# Designing an antibody Fv against an ACT-like domain

The target is an ACT-like domain-containing protein from Gammaproteobacteria: MDDERLYRFEFPERPGALLAFLTAIGNNWNISLFHYRNHGSDYGRLLAGVQIPDVELESFRQHVDDLGYPHTDESDNPVYKMFLA

The starting Fv, with its heavy chain (HC) and light chain (LC) each numbered sequentially, is: VH: QVQLVESGGGVVQPGRSLRLSCAASGFTNGIYLMHWVRQAPGKGLEWVAVILIEPEEKSYIESVKGRFTISRDNSKNTLYLQMNSLRVEDTAVYYCALQQIGGPHRSLNWGQGTLVTVSS VL: DVVMTQSPLSLAVTLGQPASISCRSTQSLLHSNGNSTLNWFQQRPGQSPRRLIYKTSIRDSGVPDRFSGSESGTDFTLKISRVEAEDVGLYYCMQNLQAQPTFGQGTKVEIK

Structure prediction before any mutation:
Amino acid sequence: MDDERLYRFEFPERPGALLAFLTAIGNNWNISLFHYRNHGSDYGRLLAGVQIPDVELESFRQHVDDLGYPHTDESDNPVYKMFLA
Amino acid sequence: QVQLVESGGGVVQPGRSLRLSCAASGFTNGIYLMHWVRQAPGKGLEWVAVILIEPEEKSYIESVKGRFTISRDNSKNTLYLQMNSLRVEDTAVYYCALQQIGGPHRSLNWGQGTLVTVSS
Amino acid sequence: DVVMTQSPLSLAVTLGQPASISCRSTQSLLHSNGNSTLNWFQQRPGQSPRRLIYKTSIRDSGVPDRFSGSESGTDFTLKISRVEAEDVGLYYCMQNLQAQPTFGQGTKVEIK
Repeated sequence: MDDERLYRFEFPERPGALLAFLTAIGNNWNISLFHYRNHGSDYGRLLAGVQIPDVELESFRQHVDDLGYPHTDESDNPVYKMFLA
Repeated sequence: QVQLVESGGGVVQPGRSLRLSCAASGFTNGIYLMHWVRQAPGKGLEWVAVILIEPEEKSYIESVKGRFTISRDNSKNTLYLQMNSLRVEDTAVYYCALQQIGGPHRSLNWGQGTLVTVSS
Repeated sequence: DVVMTQSPLSLAVTLGQPASISCRSTQSLLHSNGNSTLNWFQQRPGQSPRRLIYKTSIRDSGVPDRFSGSESGTDFTLKISRVEAEDVGLYYCMQNLQAQPTFGQGTKVEIK
């Protein structure tokens, strides 16, 4: 996948968190990977593959920051790169 | 091609219940949101509810919270809207809509609608 | 909550002439310097809604190029460069920045 980047998000287990993510990110960028795990009663984790052209990267980062949920760019993490192959 | 067919509308008295169904077909793999949107006679469109299938997440407009439940039967590709404690102001044509999220085309498809009339 | 206000609510246009419909939001529809997530829908008489434009200016599949969308701040515009008889109906803007989309009141387009 060209321009694919991996991000890991942590969501509180509150209604609407994943819907907010899909509205803010999925309406603007192609989501190539969407893997969600519940980590107990208080939060969940999403590993998202997102196709983000270089020219749009700053806009993407701003959308992610505006969401306000903890997140980490995992695009260069070798553990996760096997998920992209 | 995507096809959505609503059913279950009818005439009921205030305080009664109805369950609407929306049969969906013809869509491919992807991330989808399914919606109910209503249109009161002679009025504009009003979004009612949305469901994300997996993991399941739901959201409703305030006026229907606690009365309406959106759900889906994955084995039948059918969306439901359980409407309890119906009020006259719930009278509308109810549309289901299938929204593809995160895909290259971000498609949005609507059914033909089913009429719900709540009257004494 | 995001309120979408359309104007005009009714518009009579001569065939072949341009038409313009405005929609204003009470909040920015995209906070982060990117494109706004504003949609335009058409509902022909007796039919279900059809999306024309998403992300403010991108035409949906099968939508003629006489339809275009633009923005200036919190103001959004749908333009029809040359109105045809098939363009009669209701037009709605819709924001979907949050999980709870909201619609404008609708604009009725008629041929005079």

Every structure and binding outcome here is a computed prediction, not an experimental measurement.

## The HC loops CDR-H1 and CDR-H2

Problem: HC I31 packs against target L22, I31 and F34. Determine whether changing I to W at position 31 retains, exceeds or falls short of the starting design's predicted binding.

Solution: It falls short, and no reliable pose emerges. Tryptophan is probably too bulky for this hydrophobic patch.

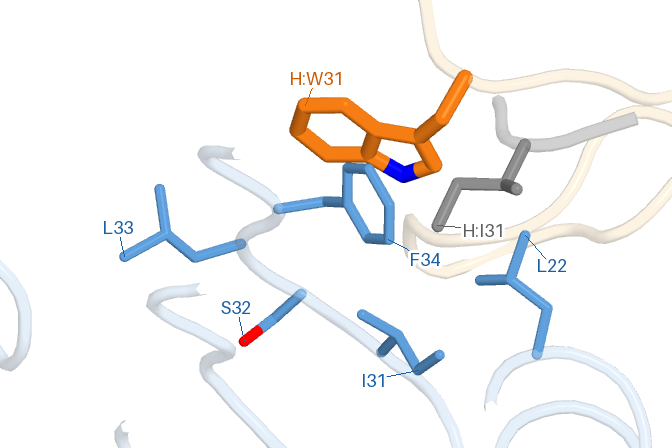
HC I to W at position 31, with the old side chain gray, the new one orange, and target residues including L22, I31 and F34 blue. In every panel, a dashed line is a polar contact in that particular model; a bond that most other predictions lack is treated as absent in the text.

Problem: HC L52 rests on target L18 and L22. What is the predicted outcome of L to G at position 52?

Solution: A reduction, with the complex's arrangement now uncertain. Glycine likely leaves a hydrophobic gap and loosens the loop.

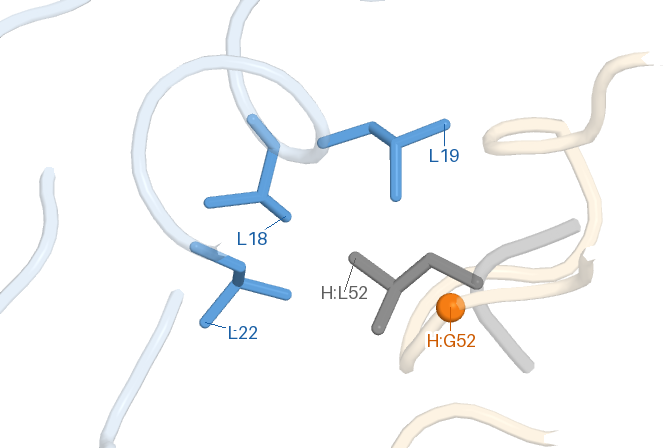
HC L to G at position 52, beside target L18, L19 and L22.

## The LC loops and the HC contacts at target L19

Problem: LC G34, in CDR-L1, has no steady contact with the target. Is G to R at position 34 expected to keep, gain or lose binding?

Solution: It likely gains, and this design becomes the parent for subsequent steps. R34 makes no lasting contact either, but LC K55 gains a salt bridge to target E56 and LC N96 packs on target N27. HC R106 loses its hydrogen bond to target N30, and LC A99 leaves target L19. The benefit seems indirect, perhaps a shift in how the LC sits.

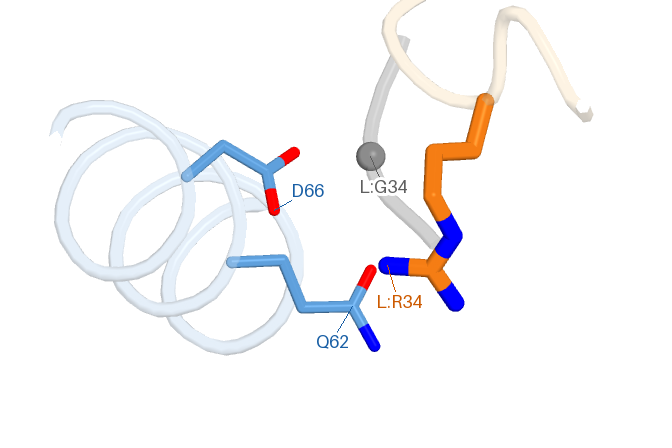
LC G to R at position 34, near target Q62 and D66, with the old binder overlaid on the new pose.

Problem: HC L33, in CDR-H1, packs on target L19 and L22. Could L to I at position 33 boost predicted affinity?

Solution: No, it likely reduces it. I33 touches only target L22. Isoleucine branches nearer the backbone, which may fit this space less well despite its equal size.

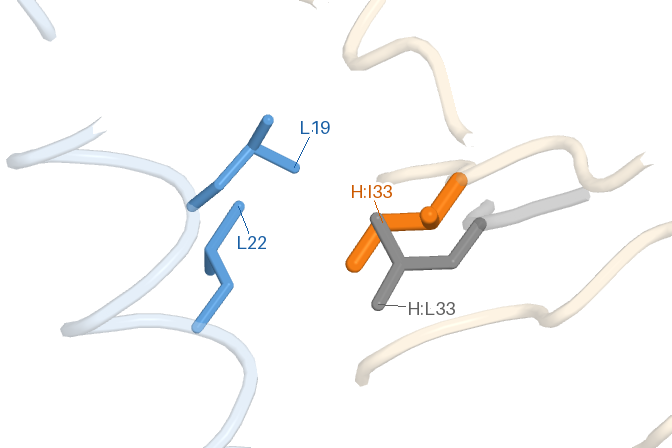
HC L to I at position 33, beside target L19 and L22.

Problem: LC H31, in CDR-L1, makes no consistent contact. Evaluate the effect of H to S at position 31 on modelled affinity.

Solution: There is no discernible effect, so the parent stays. S31 grazes target H63 and LC S32 hydrogen-bonds to target D66, while the LC K55 salt bridge and LC N96 packing disappear. These shifts may cancel.

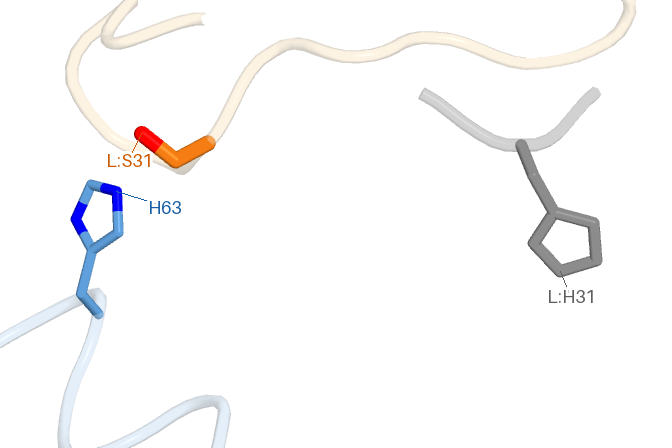
LC H to S at position 31, near target H63, with the old binder overlaid on the new pose.

Problem: LC S36, also in CDR-L1, just brushes target N28. Does S to N at position 36 retain, exceed or fall short of the parent's predicted binding?

Solution: It retains it, and is not adopted. N36 packs on target N28 and hydrogen-bonds to target H63, but such a bond may merely replace one to water.

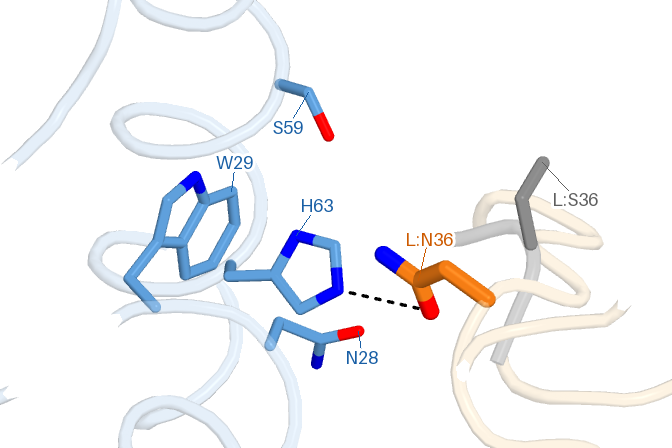
LC S to N at position 36, near target N28 and H63.

Problem: LC Q98, in CDR-L3, has no stable hold on the target. What is the computed outcome of Q to V at position 98?

Solution: No meaningful shift, and Q98 stays. Valine only skims target T23, probably burying too little surface to matter.

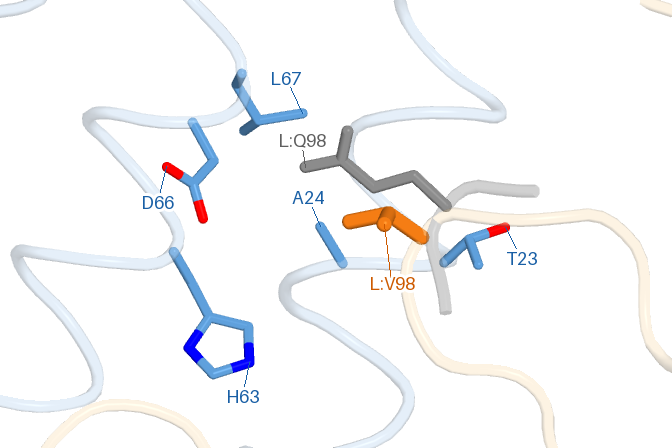
LC Q to V at position 98, near target T23, A24 and H63.

Problem: HC E57, in CDR-H2, hydrogen-bonds to the backbone of target A17, L18 and L19 and packs on target G16, L18 and L19. Would you expect E to M at position 57 to keep, gain or lose binding?

Solution: It is predicted to lose a great deal, and yields no dependable pose. Target A17 begins a helix, whose first turn exposes backbone NH groups and a partial positive charge. Glutamate's carboxylate likely caps that turn, which methionine cannot do.

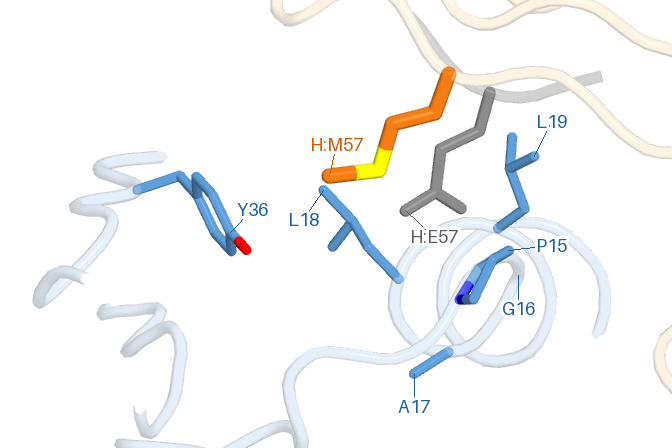
HC E to M at position 57, beside target G16, A17, L18 and L19.

Problem: LC N35, in CDR-L1, packs on target H63 and hydrogen-bonds to it. Could N to V at position 35 boost predicted binding?

Solution: No, it likely stays level, and the parent stands. V35 packs on target S59 instead, suggesting that the bond to H63 is dispensable or replaceable.

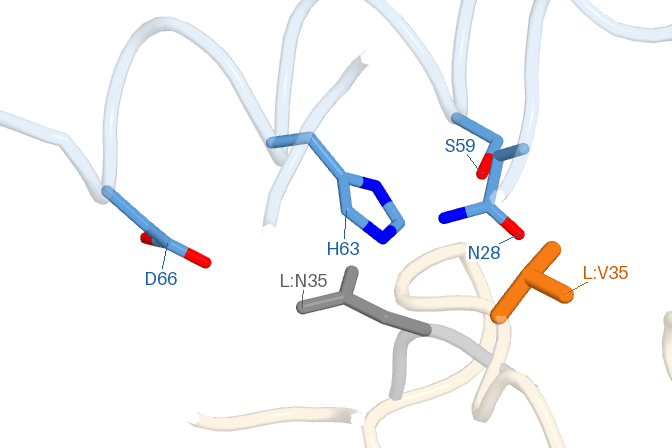
LC N to V at position 35, near target S59 and H63.

## The CDR3 loops and the surrounding site

Problem: In the parent, LC A99 in CDR-L3 has no regular contact with the target. Evaluate the effect of A to P at position 99 on predicted affinity.

Solution: Affinity increases, giving a new parent. P99 makes only a glancing contact with target T23, which hardly explains the gain. Proline may stiffen the loop in a useful shape.

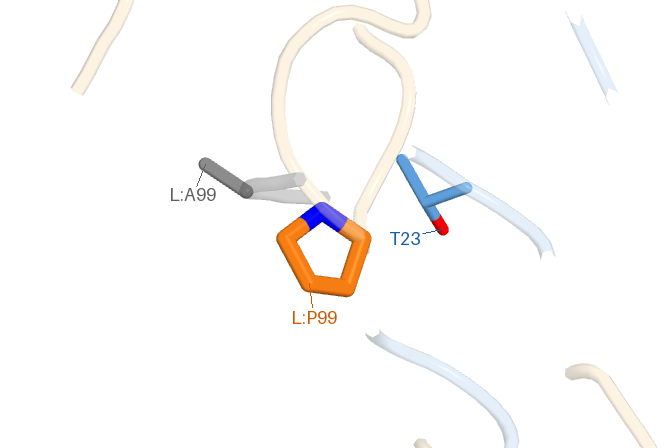
LC A to P at position 99, near target T23, with the old binder overlaid on the new pose.

Problem: HC I101, in CDR-H3, now packs on target I31. Determine whether I to L at position 101 retains, exceeds or falls short of the parent's modelled binding.

Solution: It exceeds it, and the change is carried forward. L101 packs on target L22 and G26 and forms a backbone-to-backbone hydrogen bond with target I31. HC E57 also gains a bond to the target G16 backbone. Removing the branch next to the backbone probably lets CDR-H3 settle against the target.

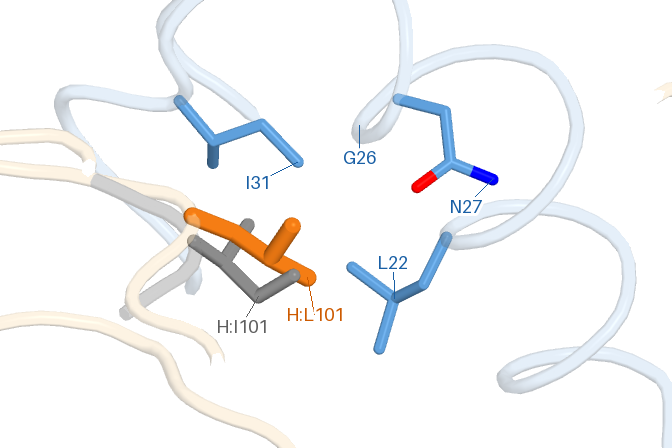
HC I to L at position 101, beside target L22, G26 and I31.

Problem: HC I31 still sits against target L22, I31 and F34. What is the predicted outcome of I to V at position 31?

Solution: No meaningful shift, so isoleucine stays. Valine touches the same residues. The patch apparently tolerates slight trimming better than tryptophan's bulk.

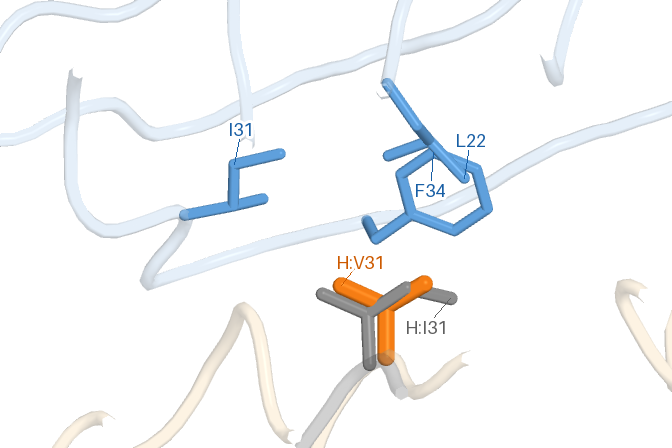
HC I to V at position 31, beside target L22, I31 and F34.

Problem: LC S36 still grazes target N28. Is S to A at position 36 expected to keep, gain or lose binding?

Solution: It likely keeps it, leaving the parent in place. A36 has no steady contact, and HC E57's bond to target G16 lapses. The serine hydroxyl seems to contribute little.

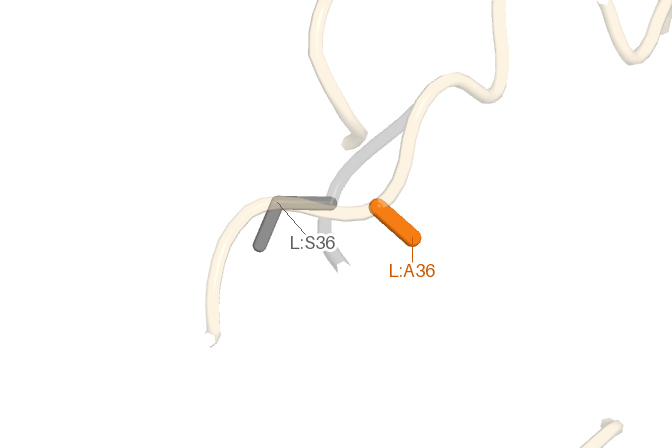
LC S to A at position 36, with no target residue close enough to draw.

Problem: Starting again from LC S36 and its faint touch on target N28, could S to K at position 36 boost predicted binding?

Solution: No, it likely stays level, and serine remains. Lysine also only brushes target N28. With asparagine, alanine and lysine all neutral, this position probably lies at the rim.

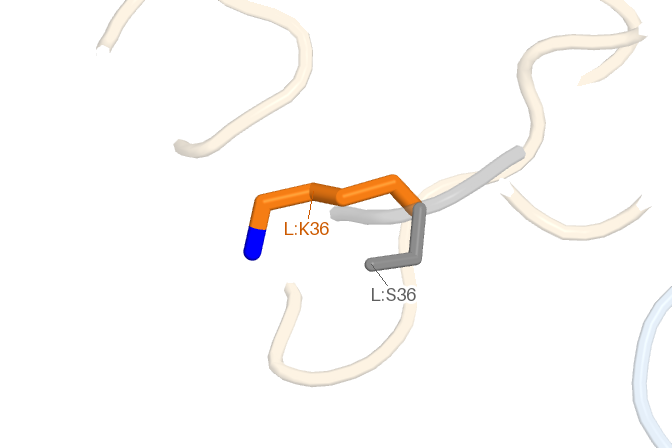
LC S to K at position 36, with no target residue within drawing range.

Problem: HC E57 now hydrogen-bonds to the backbone of target G16 through L19, and packs on target G16, L18 and L19. Evaluate the effect of E to D at position 57 on computed affinity.

Solution: Affinity decreases. D57 keeps the bonds to target L18 and L19 but loses those to G16 and A17, along with the packing on L18. A new hydrogen bond from LC H31 to target D66 does not compensate. Aspartate has the charge but probably lacks the reach for a full cap.

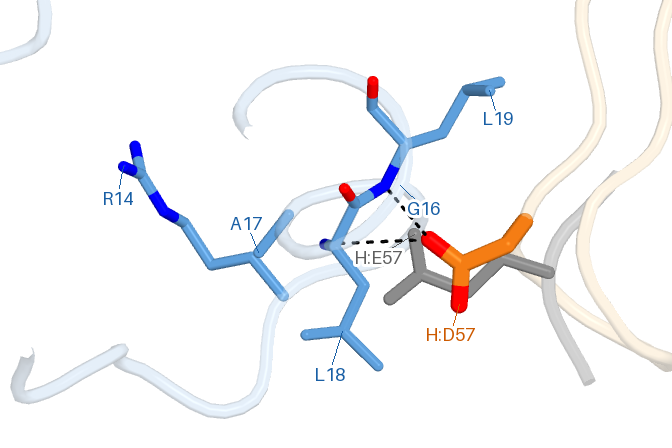
HC E to D at position 57, beside target G16, A17, L18 and L19.

Problem: HC L101 packs on target L22 and G26, with a backbone bond to target I31. Does L to M at position 101 retain, exceed or fall short of the parent's predicted binding?

Solution: It retains it, and leucine stays. M101 keeps those contacts and adds target N27, while HC E57 loses its bond to target G16. Methionine, like leucine, has no branch next to the backbone, which may explain their similar fit.

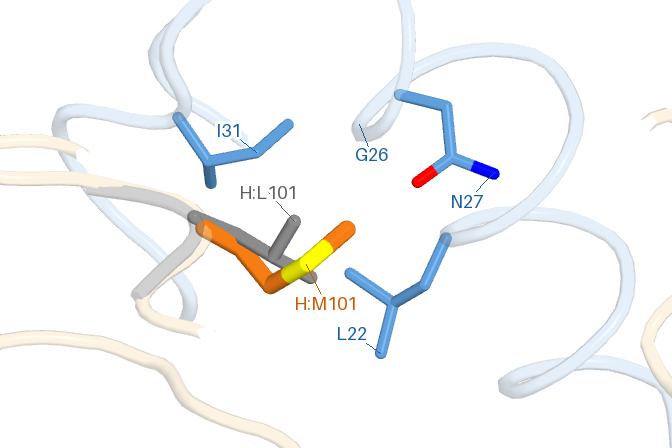
HC L to M at position 101, beside target L22, G26, N27 and I31.

## The whole interface

The best design combines G to R at LC position 34, A to P at LC position 99 and I to L at HC position 101. It has a confidently modelled interface and is predicted to bind far better than the start.

Its sequence is: VH: QVQLVESGGGVVQPGRSLRLSCAASGFTNGIYLMHWVRQAPGKGLEWVAVILIEPEEKSYIESVKGRFTISRDNSKNTLYLQMNSLRVEDTAVYYCALQQLGGPHRSLNWGQGTLVTVSS VL: DVVMTQSPLSLAVTLGQPASISCRSTQSLLHSNRNSTLNWFQQRPGQSPRRLIYKTSIRDSGVPDRFSGSESGTDFTLKISRVEAEDVGLYYCMQNLQPQPTFGQGTKVEIK

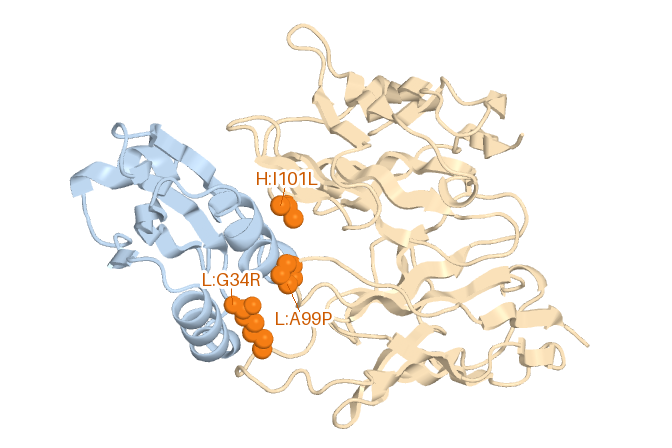
The final complex, with the target pale blue, the binder pale orange and the changed side chains as orange spheres.

The predictions favor glutamate at HC 57, against the start of the target helix at A17 to L19. Shortening it weakens predicted binding, and replacing it with methionine costs much more.

They also favor well-fitted hydrophobic side chains over target L18, L19, L22, I31 and F34: isoleucine or valine at HC 31, leucine at HC 33 and 52, and leucine or methionine at HC 101. They disfavor tryptophan at HC 31, glycine at HC 52, and isoleucine at HC 33 or 101.

On the LC, the predictions favor arginine at 34 and proline at 99, apparently for indirect reasons. Positions 31, 35, 36 and 98 tolerate the changes tried, and extra contacts at that rim bring no predicted gain.